# Nanobody variants against a TubC docking domain-containing protein

The target is a TubC N-terminal docking domain-containing protein from a Bacillota bacterium.

Target sequence: MVQLNAEDIIRGLKRLKSLAKQDILISSRAPDPELWLKTATARKEKYEALITLVEEHGVQRAYQIALDDYASLVALVPPDSDGSLTYAKGEEQALEIFFKTLGLNGDTLQDARSNRVEVGGA

Starting nanobody, numbered sequentially along the chain: QVKLQESGGGLVQPGESLTLSCAVSVRDFIVNNMGWYRQAPGKQREMVASINYYGFANYLDSVKGRFTVSRDNTKNTVKLQMNSLKPEDTAIYYCNALIREGSHYYDYWGQGTQVTVSS

Predicted complex (target, then binder):
């Protein structure tokens, strides 16, 4: 497991949150304003939640929760979804960007994506 | 007020099964993650199984294939089906819930239930 400095992760998450907020502000100019607004809002809110989780529960637990969420979101939001799952698409985008910012290799992300059969219960 | 209420522990022989259950009393909050931890005498508490709101589960390596966690989001209950029990599974098992309340995340714990597997 990669040892991650909580301060650096929070700083990175705050930068990602700011970019999502900028996307919210310009969403009315997008070709599909509703889609852009919803996905950008979902990204902003996911980064807020991750910052709080790191601050309150530590980087290792926040990271594992994020991985599990990503795996289940990939199973819920197929690549060609029609937009009825637009918020969940934004959450998936947020986590994928976050993991790439952390420098995770493709094998880790592929393992999470390939585990969609484990989205069960409820 | 959040309350966790566990049930289902007991004394069993190796190879037998138990089902642990935990009900989380909460009204206006989503239970983000639920799960089971255990602690044997002289050992650190360890995560046995966890399950997120969407139903994605994780397991301690030594229980994979034998234990199954599930949750019911309508009743806010989490269950642990423990099959093929071994003496090394002997521990106090604790229910855990992670709940977002406003802008903060809180851990809640049950009082624990004893599982004893006689050798």

All structures and binding effects are computed predictions, not measurements.

## The interface rim and the CDR3 tip

The first design combines the nanobody replacements V31I, A57T and S103K, and it is predicted to bind worse than the start, which remains the reference. Binder V31 in CDR1 and A57 in CDR2 have no lasting contact with the target, while S103 in CDR3 only grazes target T52 and E56. The variant cannot be placed reliably on the target, and these sparse contacts do not explain the loss.

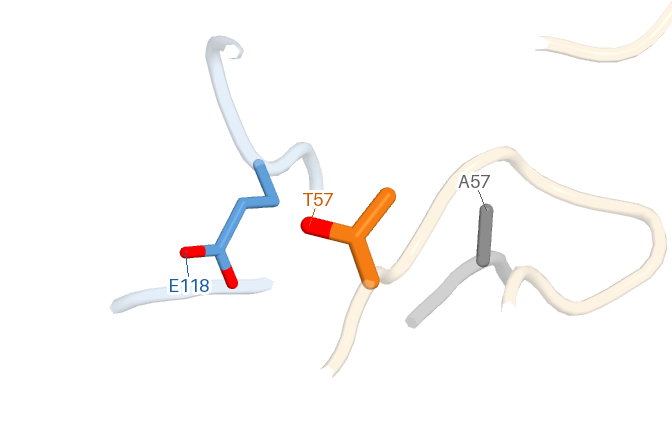
A57T near target E118, with the old side chain in gray, the new one in orange and the target in blue. In every panel, a dashed line is a polar contact in that particular model; the discussion ignores those that don't recur across predictions.

With Y53R in CDR2 and S103E in CDR3, the predicted effect is positive. Neither tyrosine nor arginine at binder position 53 engages the target consistently, and E103 brushes target T52 while losing the serine's faint contact with target E56. Both replacements add charge, so longer-range electrostatics may contribute, but no direct contact accounts for the gain. This design becomes the reference.

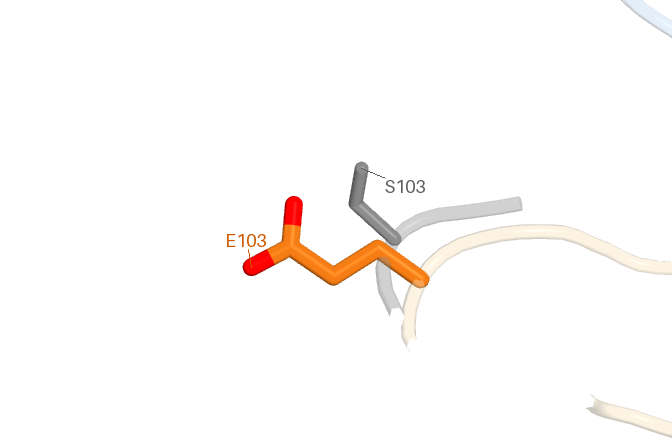
S103E, with no target residue close enough to be drawn.

Pairing N33F in CDR1 with Y105L in CDR3 is predicted to destabilize the complex severely. In the reference, binder N33 lightly touches target I65, while Y105 rests against target T52 and L53 and forms backbone hydrogen bonds to target E56 and H57. No reliable binding mode emerges for the variant. Leucine may be a poor substitute for the flat ring, or phenylalanine may crowd position 33. Neither is kept.

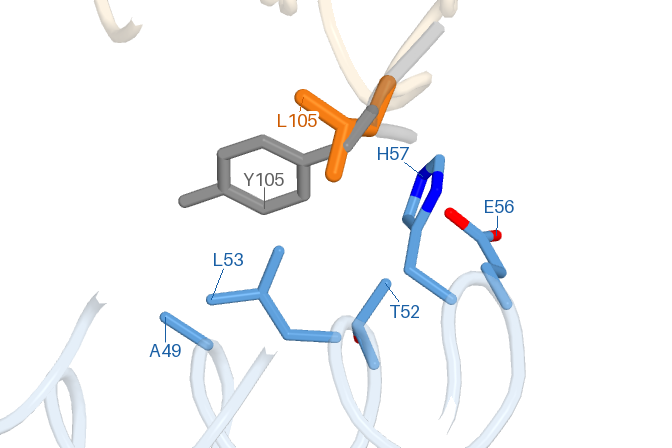
Y105L laid onto the reference pose, with target A49, T52, L53, E56 and H57.

The design carrying F29L, V31I and E103S performs about the same as the reference in silico and is not adopted. Both CDR1 positions remain without steady target contacts. The restored S103 grazes target T52 and E56, and binder Y105 gains packing against target H57. Since glutamate can be removed at no evident cost, Y53R may have supplied the earlier gain, although the CDR1 replacements could mask an effect.

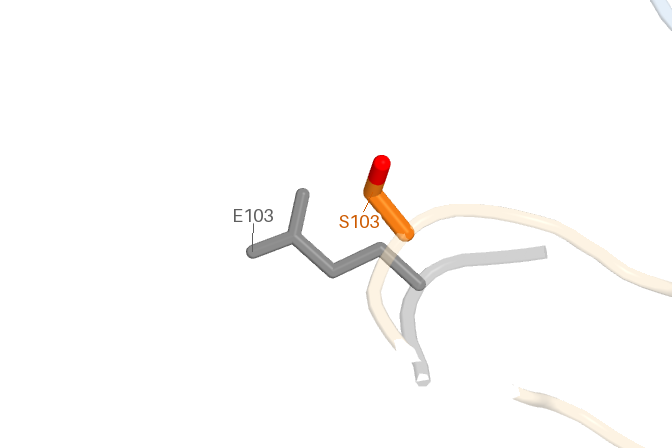
E103S, with no target residue within drawing distance.

## The central contacts of CDR2 and CDR3

Together, N32I, N58G and Y105F underperform in silico, and the reference stands. Binder F105 preserves the tyrosine's packing and backbone hydrogen bonds and also reaches target A49, while position 32 in CDR1 has no stable partner in either form. Glycine at CDR2 position 58 gives up light contacts with target Q64 and D68 and may loosen the backbone. That makes N58G a plausible cause, though it is not tested alone.

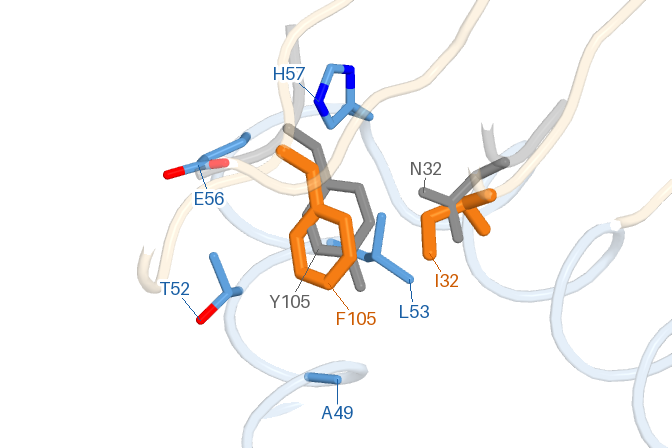
Y105F and N32I, with target A49, T52, L53, E56 and H57.

The CDR2 replacements N52R and N58H have a strongly negative predicted effect and are dropped. Binder N52 normally hydrogen-bonds to target S72 and the backbone of target D68, and N58 lies at the fringe of target Q64 and D68. The variant's position on the target is uncertain. A short amide suits close polar contacts with a helix, and the larger arginine and histidine probably cannot reproduce that geometry.

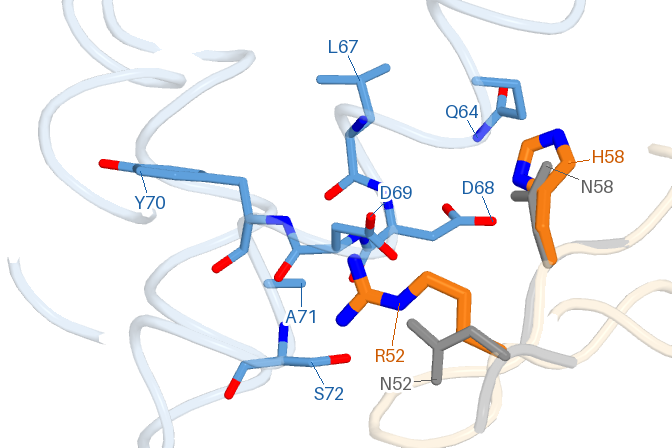
N52R and N58H overlaid on the reference pose, with target residues including Q64, D68, D69 and S72.

A design with F56L, L98F and D107E is predicted to bind far worse. In the reference, F56 in CDR2 lies against target D68, A71 and N115. In CDR3, L98 leans on target H57, while D107 hydrogen-bonds to that histidine and forms a salt bridge with target R61. Each replacement keeps its hydrophobic or acidic character, yet no dependable complex is modelled, which suggests that shape or length matters at one or more of these sites. The reference is unchanged.

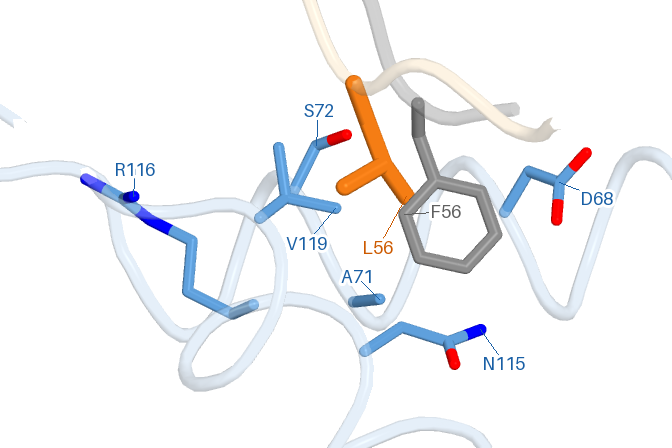
F56L among target D68, A71, S72, N115, R116 and V119.

Combining N52G, L98K and D107N is predicted to destabilize the complex greatly, so none is retained. The variant has no well-defined placement, leaving only the old contacts as a guide. Glycine lacks the amide that bonds to target D68 and S72, and asparagine lacks the charge that pairs with target R61. Lysine also brings a positive charge to the hydrophobic contact with target H57, where the nearby target R61 may repel it.

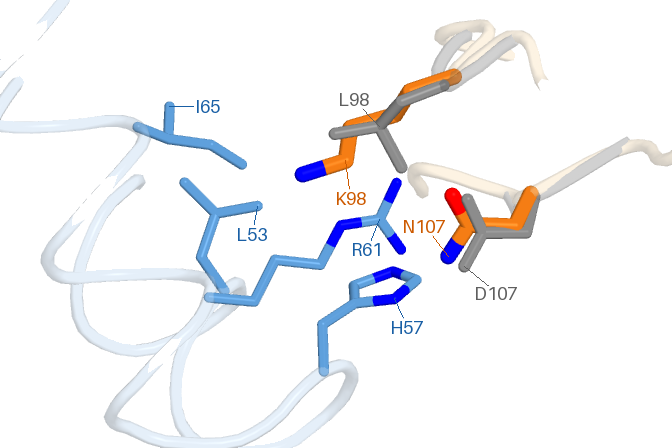
L98K and D107N laid onto the reference pose, with target L53, H57, R61 and I65.

The set N33R, S50N and N52K underperforms by a wide margin in silico and is discarded. Binder N33 and S50 make only glancing contact with target I65 and D68, respectively, whereas N52 supplies hydrogen bonds to target D68 and S72. All the new side chains are larger, and the variant finds no convincing fit. Crowding against this helix may outweigh any attraction between the added positive charges and the target's aspartates.

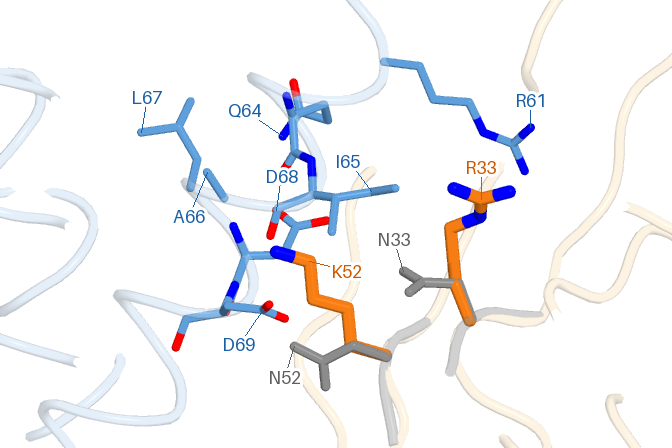
N52K and N33R superimposed on the reference pose, with target residues including R61, I65, D68 and D69.

## The surface around target H57 and R61

N96S and Y106G, both in CDR3, leave predicted binding essentially unchanged and are not carried forward. Serine loses the hydrogen bond from binder N96 to target R61, while position 106 skims target H57 with or without its ring. Elsewhere, binder L98 loses its packing against H57, but binder Y54 and R100 gain contacts with target D69 and A49, respectively. The replaced side chains appear dispensable, or else the new contacts compensate for them.

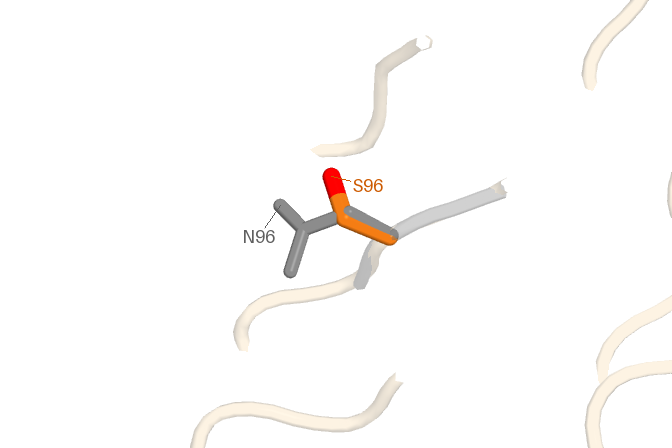
N96S, with the earlier binder laid onto the new pose and no target residue near enough to show.

For F56Y, L98Y and Y105L, the predicted effect is strongly negative, and the reference is retained. The replacements add a hydroxyl to the ring beside target D68 and A71, enlarge the residue facing target H57, and remove the ring that covers target T52 and L53. The resulting complex is too uncertain to inspect. Both Y105L and an aromatic residue at position 98 have appeared in earlier large losses, so either could be responsible.

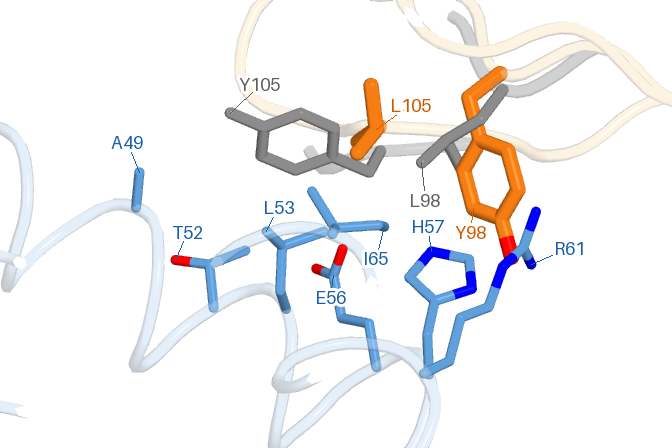
Y105L and L98Y placed on the reference pose, with target residues including T52, L53, H57 and R61.

With N58R and D107N, the nanobody is predicted to bind much worse, and both are rejected. Arginine at binder position 58 could in principle pair with target D68, but no trustworthy arrangement is found. Meanwhile, D107N removes the charge behind the salt bridge to target R61 while hardly altering size. The loss may reflect that missing charge, excess bulk at position 58, or both.

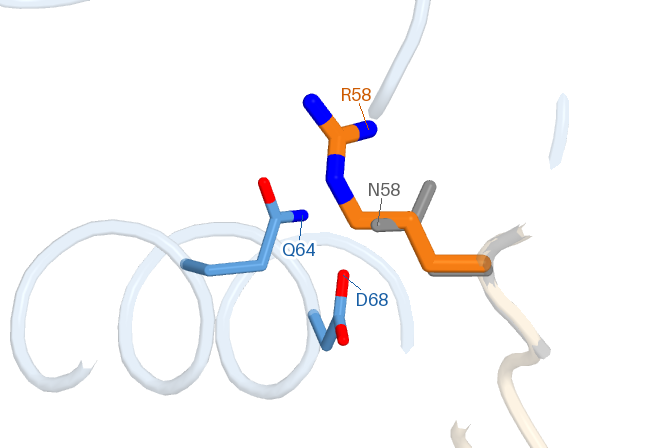
N58R laid onto the reference pose beside target Q64 and D68.

The CDR3 replacements N96T, Y105I and Y106M are predicted to destabilize the complex sharply and are not kept. The original residues hydrogen-bond to target R61, cover target T52 and L53, and graze target H57, respectively, and the new contacts cannot be assigned. Because positions 96 and 106 tolerate serine and glycine, Y105I is the likeliest cause. A branched aliphatic side chain may lie less evenly on the helix than a ring does.

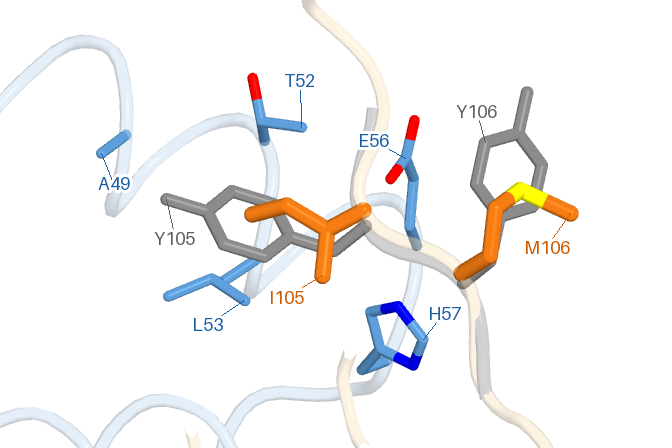
Y105I and Y106M overlaid on the reference pose, with target A49, T52, L53, E56 and H57.

## The aromatic contacts and CDR1

The design with V31I, Y54F and Y105F outperforms the reference in silico and takes its place. Binder F54 in CDR2 keeps the contact with target S72 and adds target L73. F105 adds target A49 to its packing against T52 and L53, and its backbone hydrogen bonds persist. I31 has no steady partner. Removing the hydroxyls may let the rings settle on these nonpolar side chains, although the starting tyrosines also reach them and no replacement is isolated here.

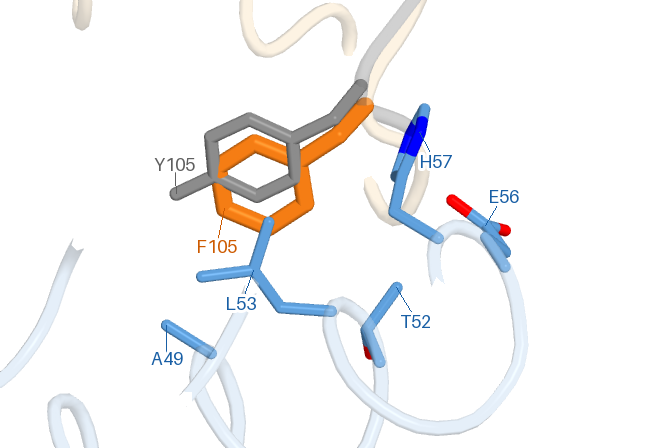
Y105F with target A49, T52, L53, E56 and H57.

On this new reference, N32I and N58G have a large negative predicted effect and are set aside. Binder N32 has no persistent target contact, N58 only brushes target Q64 and D68, and the variant lacks a credible binding mode. The same pair features in an earlier loss alongside Y105F. Such light contacts hardly explain the size of the effect, but glycine may make CDR2 too flexible to present its neighboring side chains.

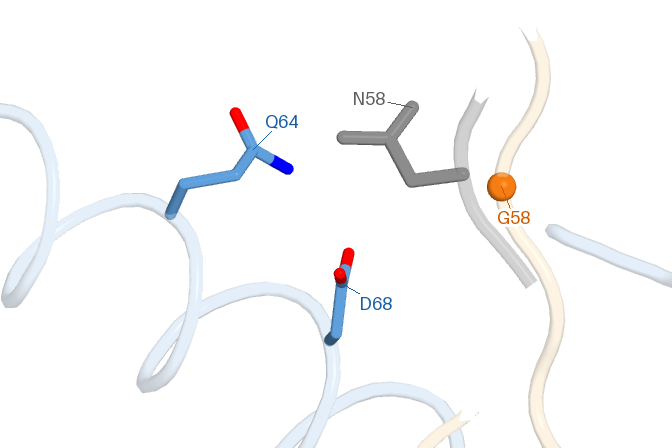
N58G beside target Q64 and D68.

A design bearing F54N, H104I and F105Y underperforms heavily in silico, leaving the reference in place. F54N removes the ring lying on target S72 and L73, and H104I removes a CDR3 histidine that both hydrogen-bonds to and rests against target E56. The variant cannot be positioned with confidence. Since tyrosine at position 105 is compatible with earlier references, the other replacements probably account for most of the loss.

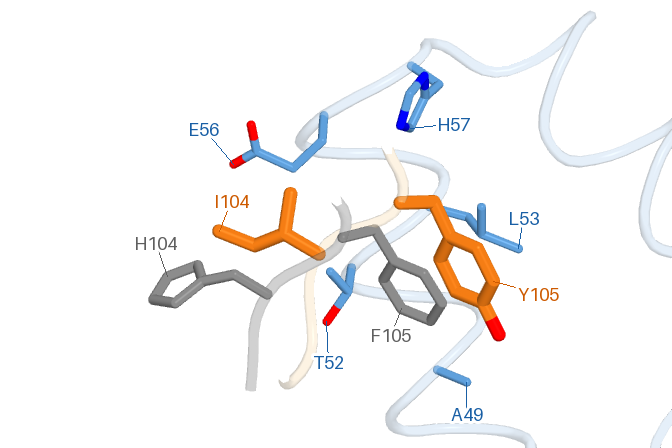
F105Y and H104I, with target A49, T52, L53, E56 and H57.

The CDR1 replacements F29L, I30K and N32I are predicted to stabilize the complex, and all are carried forward. Binder positions 29 and 30 make no sustained target contact before or after, while I32 gains a light hydrophobic touch on target I65. This scarcely explains the gain, and an indirect effect on loop shape is possible. The tolerance of N32I here also points to N58G as the likelier liability when the two are paired.

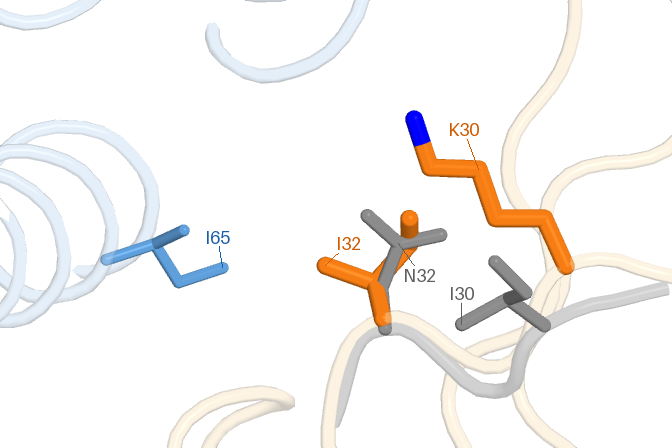
N32I and I30K, with target I65.

## The interface as a whole

This last reference is the best design overall. It carries F29L, I30K, V31I, N32I, Y53R, Y54F, S103E and Y105F and is predicted to bind far better than the start, with moderate confidence in the modelled interface.

Final nanobody sequence: QVKLQESGGGLVQPGESLTLSCAVSVRDLKIINMGWYRQAPGKQREMVASINRFGFANYLDSVKGRFTVSRDNTKNTVKLQMNSLKPEDTAIYYCNALIREGEHFYDYWGQGTQVTVSS

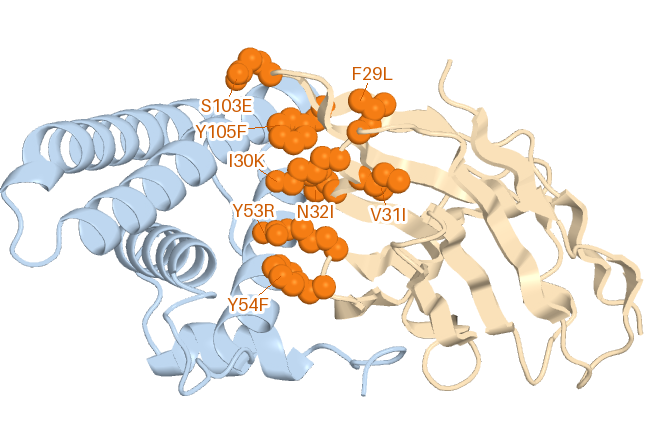
The final complex, with the target in pale blue, the binder in pale orange and side chains that differ from the start as orange spheres.

In CDR3, the predictions favor an aromatic ring at binder position 105, lying across target A49, T52 and L53 while the backbone bonds to target E56 and H57. Around it, they favor histidine at 104 for target E56, leucine at 98 against target H57 and R61, and aspartate at 107 for the salt bridge to R61.

In CDR2, they favor compact asparagines at 52 and 58, both bonding to target D68 and the former also to target S72. Phenylalanines suit position 54, against target S72 and L73, and position 56, against target D68, A71 and E118. In the final model, binder R53 forms a salt bridge with target E91 but also lies near the like-charged target K46, so its charge may involve a trade-off. CDR1 positions 29 to 32 offer room for variation with little direct contact.

The predictions disfavor designs with an aliphatic residue at binder position 105, an aromatic or basic residue at 98, a neutral or longer residue at 107, a large residue at 33, or glycine or a bulky residue at 52 or 58. Losing the rings at 54 and 104 together also fares poorly. Because every design changes several residues at once, each of these preferences remains an inference from combined replacements.